Engineer: The target is an HTH HARE-type domain-containing protein from Bacteroidota, possibly just one domain of it. The binder is an 85-residue minibinder.

Target sequence: MLNKLTLHEAIIEVLESKPGKKATTQEIASEINSKKLYIRKDKQQLPAYQVMMRTKLAKGRYHHLFDFMEPDIVKLKNIYTLK

Starting binder: GESLEQVLERLLKFYEEVKGKDIEGYRAFLEEAVKSEKRIHRLYNALSEEEKKRLRPLLEKYKAARKEVEEIVQEQIEKEEAENQ

Computed backbone of the complex, before any changes:
């Protein structure tokens, strides 16, 4: 099955619906899994650490979209609209 | 409950058990580390400055081990994402 969203897009979609655009890594993973917003190739559940790695770590390449508030809270950054 | 020192030593022992074996061991370590993160954060913040200084070498050893595992698992995740596109 092909995913409609990449992992970082799925995380953004979850956070956009949250008060303050923030949630814990576990809450994000749980919602992605329950709504099937992103499905791993091996079909296993997306674990909280994979959300952490995508949103916190520079090697995940998308940490610039998020604020990571230790120990486990991810917030979607405000993004200026570019014309 | 466990002290911060006990949590860190248990995680480092787990790291040594999985080091150099396979990706599933590394994933299991990282899952346990993330599960422990709130407790580690709370226990560390409850320490005096002298206790923080005493445990700093152990904490840095844990952070280094965790960073190594994160890099290994991140590489595998990127491979899986490329296959999923």
């Amino acid at each position: 099955m092909l995913n409609k969203l990449t992992l970082h897009e799925a995380i953004i979609e979850v956070l956009e619906s949250k008060p303050g655009k923030k949630a814990t890594t576990q809450e994000i993973a749980s919602e992605i899994n329950s709504k099937k917003l992103y499905i791993r190739k091996d079909k296993q559940q997306l674990p909280a650490y994979q959300v952490m790695m995508r949103t916190k770590l520079a090697k995940g390449r998308y940490h610039h979209l998020f604020d990571f508030m230790e120990p486990d809270i991810v917030k979607l950054k405000n993004i200026y609209t570019l014309k | 409950g466990e002290s911060l020192e006990q949590v860190l030593e248990r995680l480092l022992k787990f790291y040594e058990e999985v080091k150099g074996k396979d990706i599933e061991g590394y994933r299991a370590f990282l899952e346990e580390a993330v599960k422990s993160e709130k407790r580690i954060h709370r226990l560390y913040n409850a320490l005096s400055e002298e206790e923080k200084k005493r445990l700093r070498p152990l904490l840095e050893k844990y952070k280094a081990a965790r960073k190594e595992v994160e890099e290994i698992v991140q590489e595998q995740i990127e491979k899986e994402e490329a296959e999923n596109q």

What is the site like?

Analyst: It is mostly helical, with the target's Y49, M53 and L57 offering hydrophobic surface to the binder's second and third helices. Every structure and outcome here is computed, not measured.

Engineer: Would E70F with E83Y be preferred over the starting design?

Analyst: No, the start is predicted to bind better. In the third helix, E70 lies against the target's L57, and E83 forms a salt bridge with its K41. Aromatic rings remove both charges, and no reliable pose emerges.

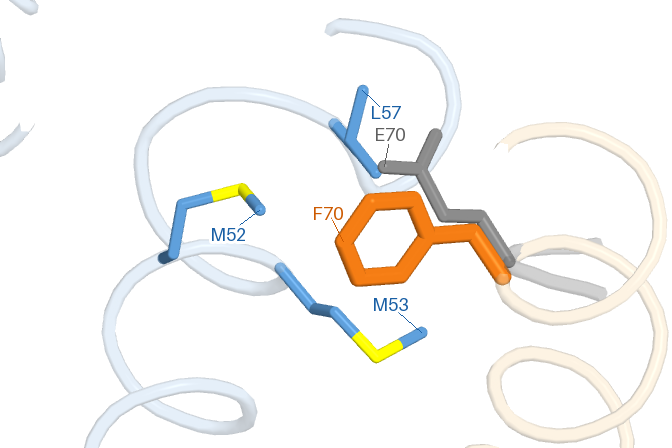
E70F near the target's M52, M53 and L57, with the old side chain gray, the new one orange and target residues blue. The close-ups each come from a single predicted structure, whose polar contacts are dashed; some don't hold up in repeat predictions, and the text doesn't count them.

Engineer: Do V34A and Q74L strengthen the hold?

Analyst: No, predicted binding weakens, and the placement is uncertain. Alanine offers less surface where second-helix V34 meets the target's Y49. Leucine removes Q74's polar tip beside the target's M53 and K59. Either could matter.

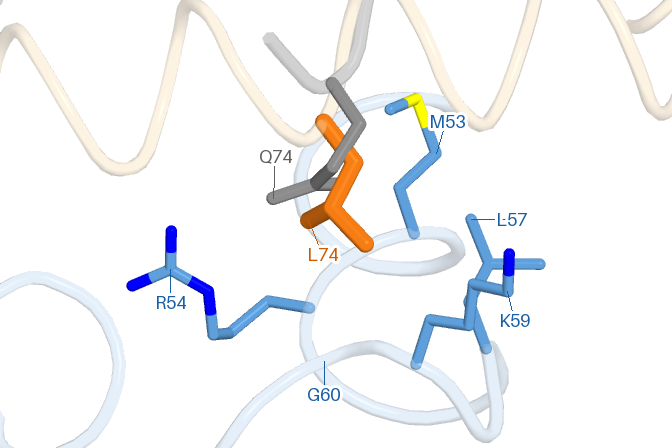
Q74L with the target's M53, L57 and K59.

Engineer: Is E31L with E78N predicted to be the better binder?

Analyst: No, worse, without a dependable pose. E31 rests on the target's Y49, while E78 only grazes its K59 and G60. Losing two acids may be unhelpful against this lysine- and arginine-rich site.

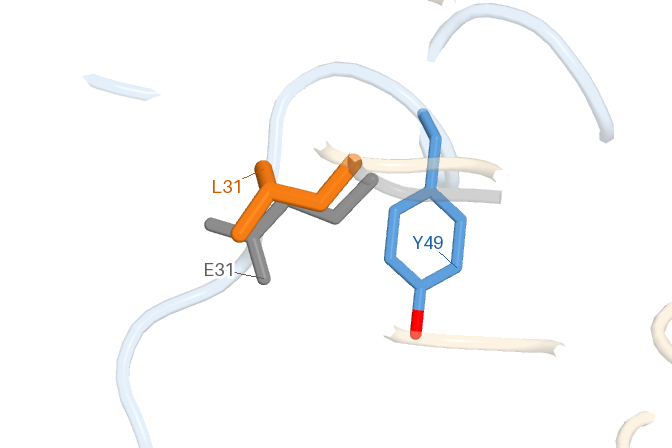
E31L beside the target's Y49.

Engineer: Would R66F with N84E be preferred?

Analyst: No, the predictions favor the start and cannot place this design confidently. R66 hardly reaches the target's M52. N84, near the binder's end, hydrogen-bonds to the target's I39 backbone, and glutamate lacks its amide donor.

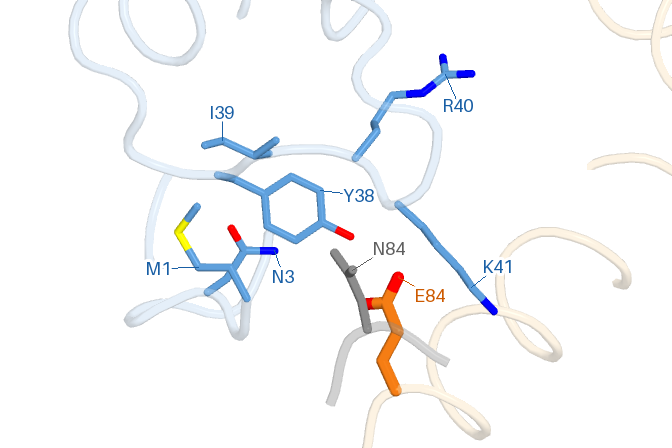
N84E near the target's I39, R40 and K41.

Engineer: Do E31F and I77K tighten binding?

Analyst: No, it is predicted to loosen, with no trustworthy pose. A ring replaces the acid beside the target's Y49, and lysine brings a charge where third-helix I77 contacts its Q50 and M53. The nearby target R54 might repel it.

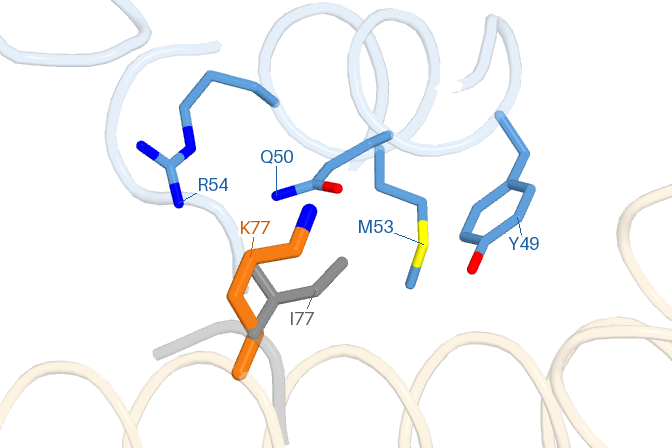
I77K laid onto the earlier design's pose, with the target's Q50, M53 and R54.

Engineer: Are E81K and E83Q predicted to make a better binder?

Analyst: No, a worse one, and its position is unresolved. The original glutamates pair with the target's R54 and K41, respectively. Reversing one charge and neutralizing the other plausibly forfeits that attraction.

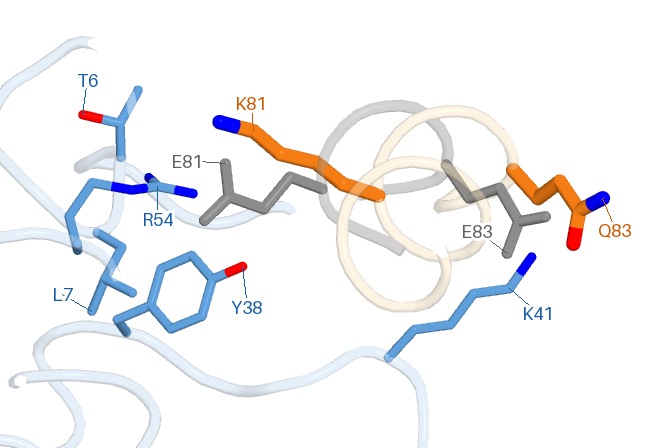
E81K and E83Q laid onto the earlier design's pose, near the target's K41 and R54.

Engineer: Would V73E with E78Y beat the start?

Analyst: No, the start is expected to bind better. V73 sits against the target's M53, an unpromising neighbor for a carboxylate, and tyrosine replaces a peripheral acid. Without a credible pose, that explanation stays tentative.

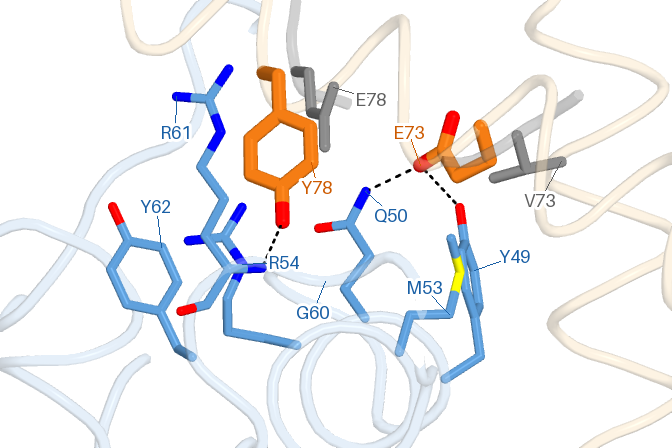
V73E and E78Y near the target's M53, R54 and R61.

Engineer: Do R27D and K38R improve the grip?

Analyst: No, modelled binding weakens, with no convincing pose. In the second helix, R27 touches and hydrogen-bonds to the target's Y49, while K38 pairs with its D72. Aspartate removes a like charge near the target's R40, but may be too short to cover Y49.

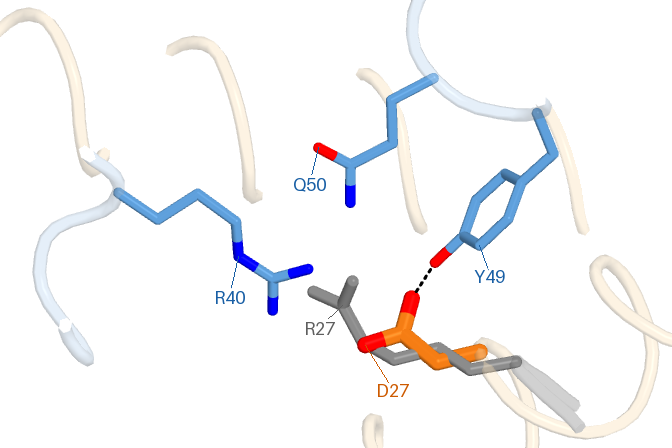
R27D with the target's R40 and Y49.

Engineer: Is R27K with E81L predicted to bind better?

Analyst: No, comparably, so the start remains the current lead. Lysine keeps contact with the target's Y49 without the hydrogen bond, and leucine gives up the bridge to its R54. The pose shifts, and binder E31 gains a hydrogen bond to the target's A48 backbone, perhaps compensating.

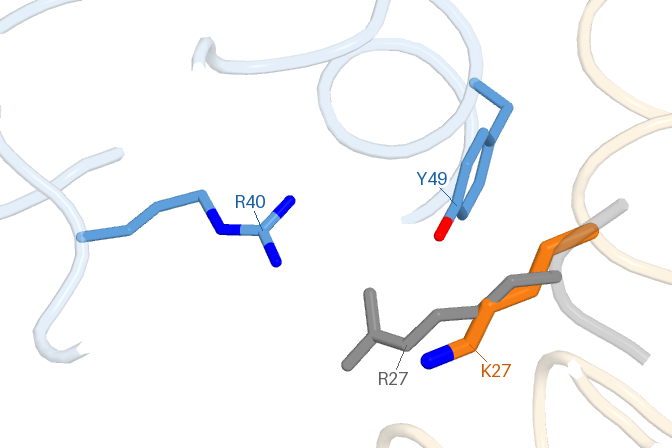
R27K beside the target's R40 and Y49.

Engineer: Would E37S with I77L be preferred over the current lead?

Analyst: Yes, it is predicted to bind far better and becomes the current lead. Serine, in the second helix, still touches the target's P71 but removes a negative charge near the target's E70. Leucine keeps the target's Q50 and lets go of M53. The binder shifts, settling its E31 against the target's P47 and A48. Relieved repulsion is plausible, but neither mutation is tested alone.

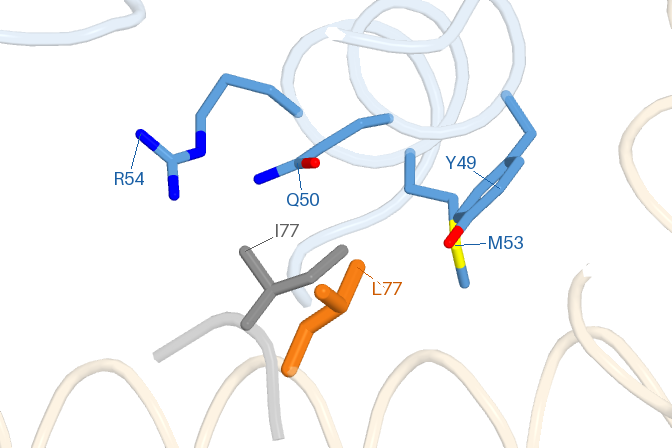
I77L with the target's Q50, M53 and R54.

Engineer: Do V73L and Q74M strengthen that hold?

Analyst: No, predicted binding is far weaker. Leucine keeps the target's M53 but loses Y49. Methionine spreads across the target's M53, L57 and A58, yet sacrifices Q74's hydrogen bond to the A58 backbone. Extra hydrophobic contact apparently cannot cover those losses.

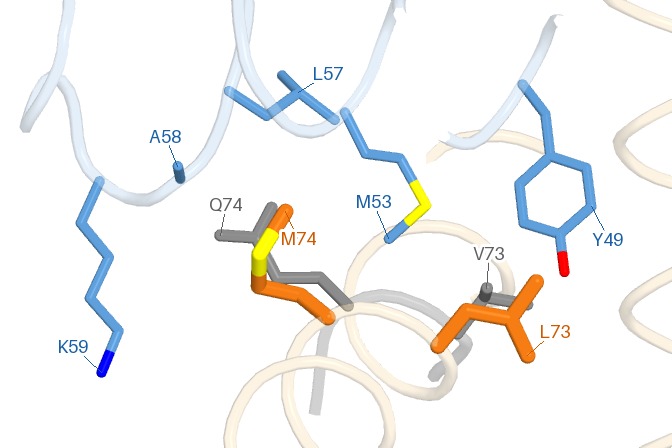
Q74M and V73L with the target's Y49, M53, L57 and A58.

Engineer: Is R27F with E31D the better binder?

Analyst: No, it is predicted comparable, and the current lead stays. Both new residues touch the target's Y49, but the shorter aspartate loses the backbone hydrogen bonds to A48 and Y49. Removing the positive charge near the target's R40, and restoring binder K38's bridge to its D72, may offset that.

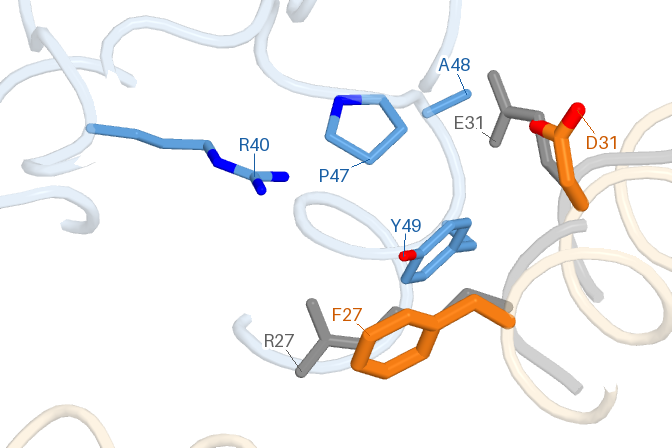
E31D and R27F near the target's R40, A48 and Y49.

Engineer: Would L30F with V34I be preferred?

Analyst: No, the current lead is predicted to bind far better, and this design has no reliable pose. In the second helix, L30 contacts the target's Y49 and M53, and V34 its A48 and Y49. Enlarging both may overcrowd the fit.

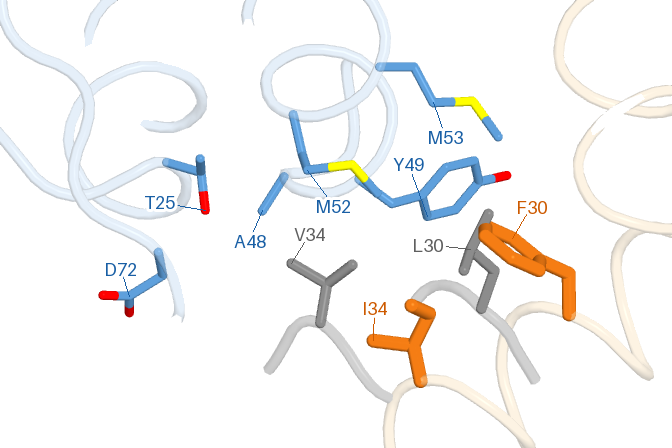
L30F and V34I around the target's A48, Y49 and M53.

Engineer: Do E31A and L77F strengthen binding?

Analyst: No, computed binding falls sharply. Alanine still touches the target's Y49 but loses the charge and backbone hydrogen bonds. Phenylalanine reaches the target's L7 and M53 as well as Q50, while binder L30 loses M53. The ring's bulk could share the blame.

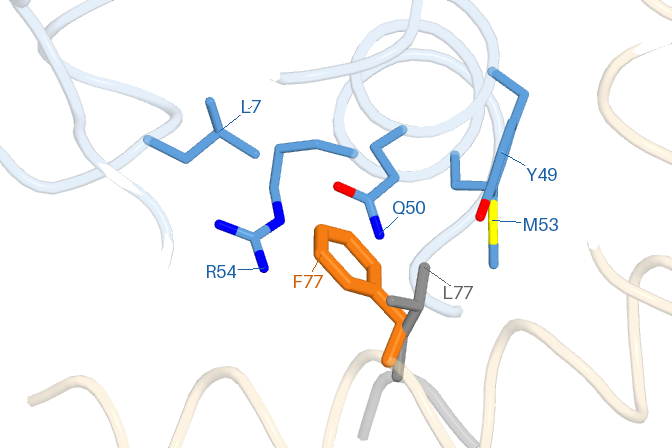
L77F with the target's L7, Q50 and M53.

Engineer: Is R27K with L77Q predicted to be the better binder?

Analyst: Yes, and it becomes the current lead. Lysine stays on the target's Y49 without arginine's close approach to its R40. Glutamine only brushes the target's Q50 and M53, while binder S37 gains a hydrogen bond to its D72. R27K also appeared in a comparable design, so the credit remains unassigned.

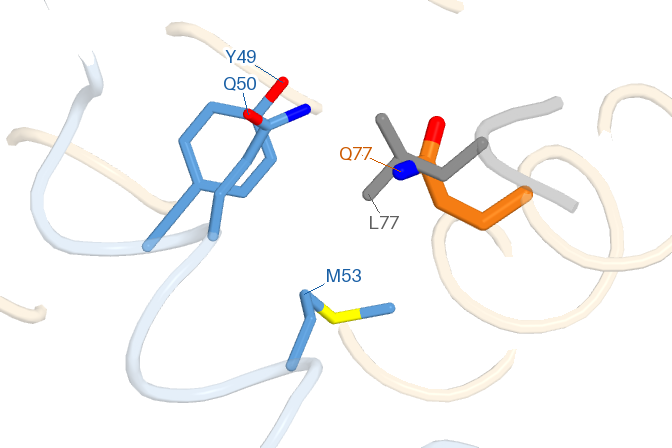
L77Q beside the target's Y49, Q50 and M53.

Engineer: Would K35L with K38Q be preferred over the current lead?

Analyst: Yes, it is predicted to bind better, and both mutations stay. In the second helix, leucine keeps K35's contact with the target's Q26. Glutamine meets the target's T24 and hydrogen-bonds to its P71 backbone. That bond and the reduced positive charge may both help.

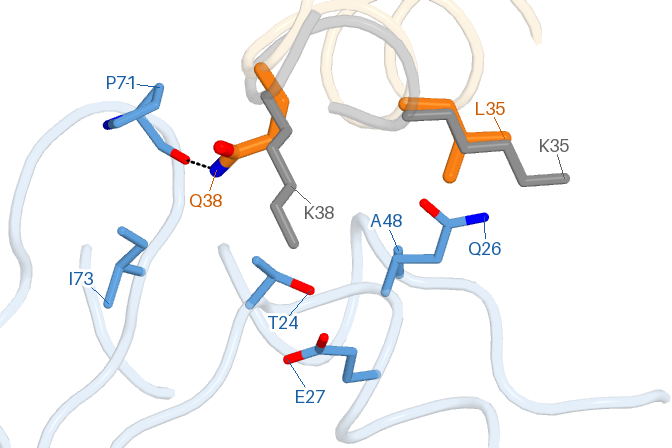
K38Q and K35L near the target's T24, Q26 and P71.

Engineer: Which design is best overall?

Analyst: That one, carrying R27K, K35L, E37S, K38Q and I77Q. Its modelled interface is confident, and it is predicted to bind far better than the start.

Final binder: GESLEQVLERLLKFYEEVKGKDIEGYKAFLEEAVLSSQRIHRLYNALSEEEKKRLRPLLEKYKAARKEVEEIVQEQQEKEEAENQ

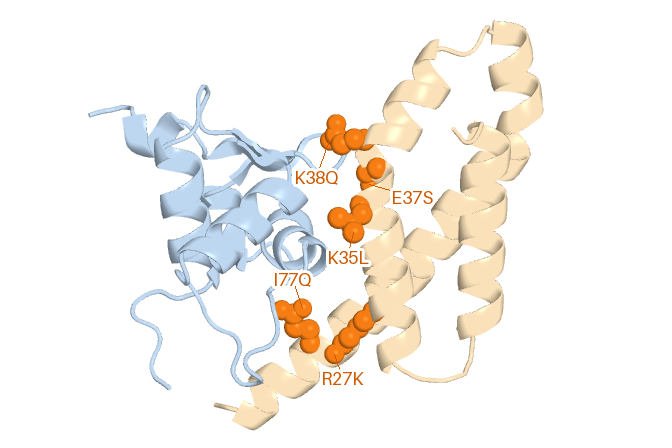
The final complex, with the target pale blue, the binder pale orange and side chains differing from the start as orange spheres.

Engineer: What does this target want from a binder?

Analyst: The predictions favor modest hydrophobic side chains, binder L30, V34 and V73, around the target's Y49, M52 and M53. They favor polar groups that reach its backbone: binder E31 to A48 and Y49, Q74 to A58 and K59, and Q38 to P71. Small, neutral S37 suits the target's D72, while binder acids E70, E75, E78 and E81 complement its basic K56, K59, R61 and R54.

Because mutations come in pairs, individual preferences remain inferences. The predictions argue against enlarging the central hydrophobic residues, replacing the acid at binder position 31 or the amide at 74 with nonpolar groups, and setting like charges face to face.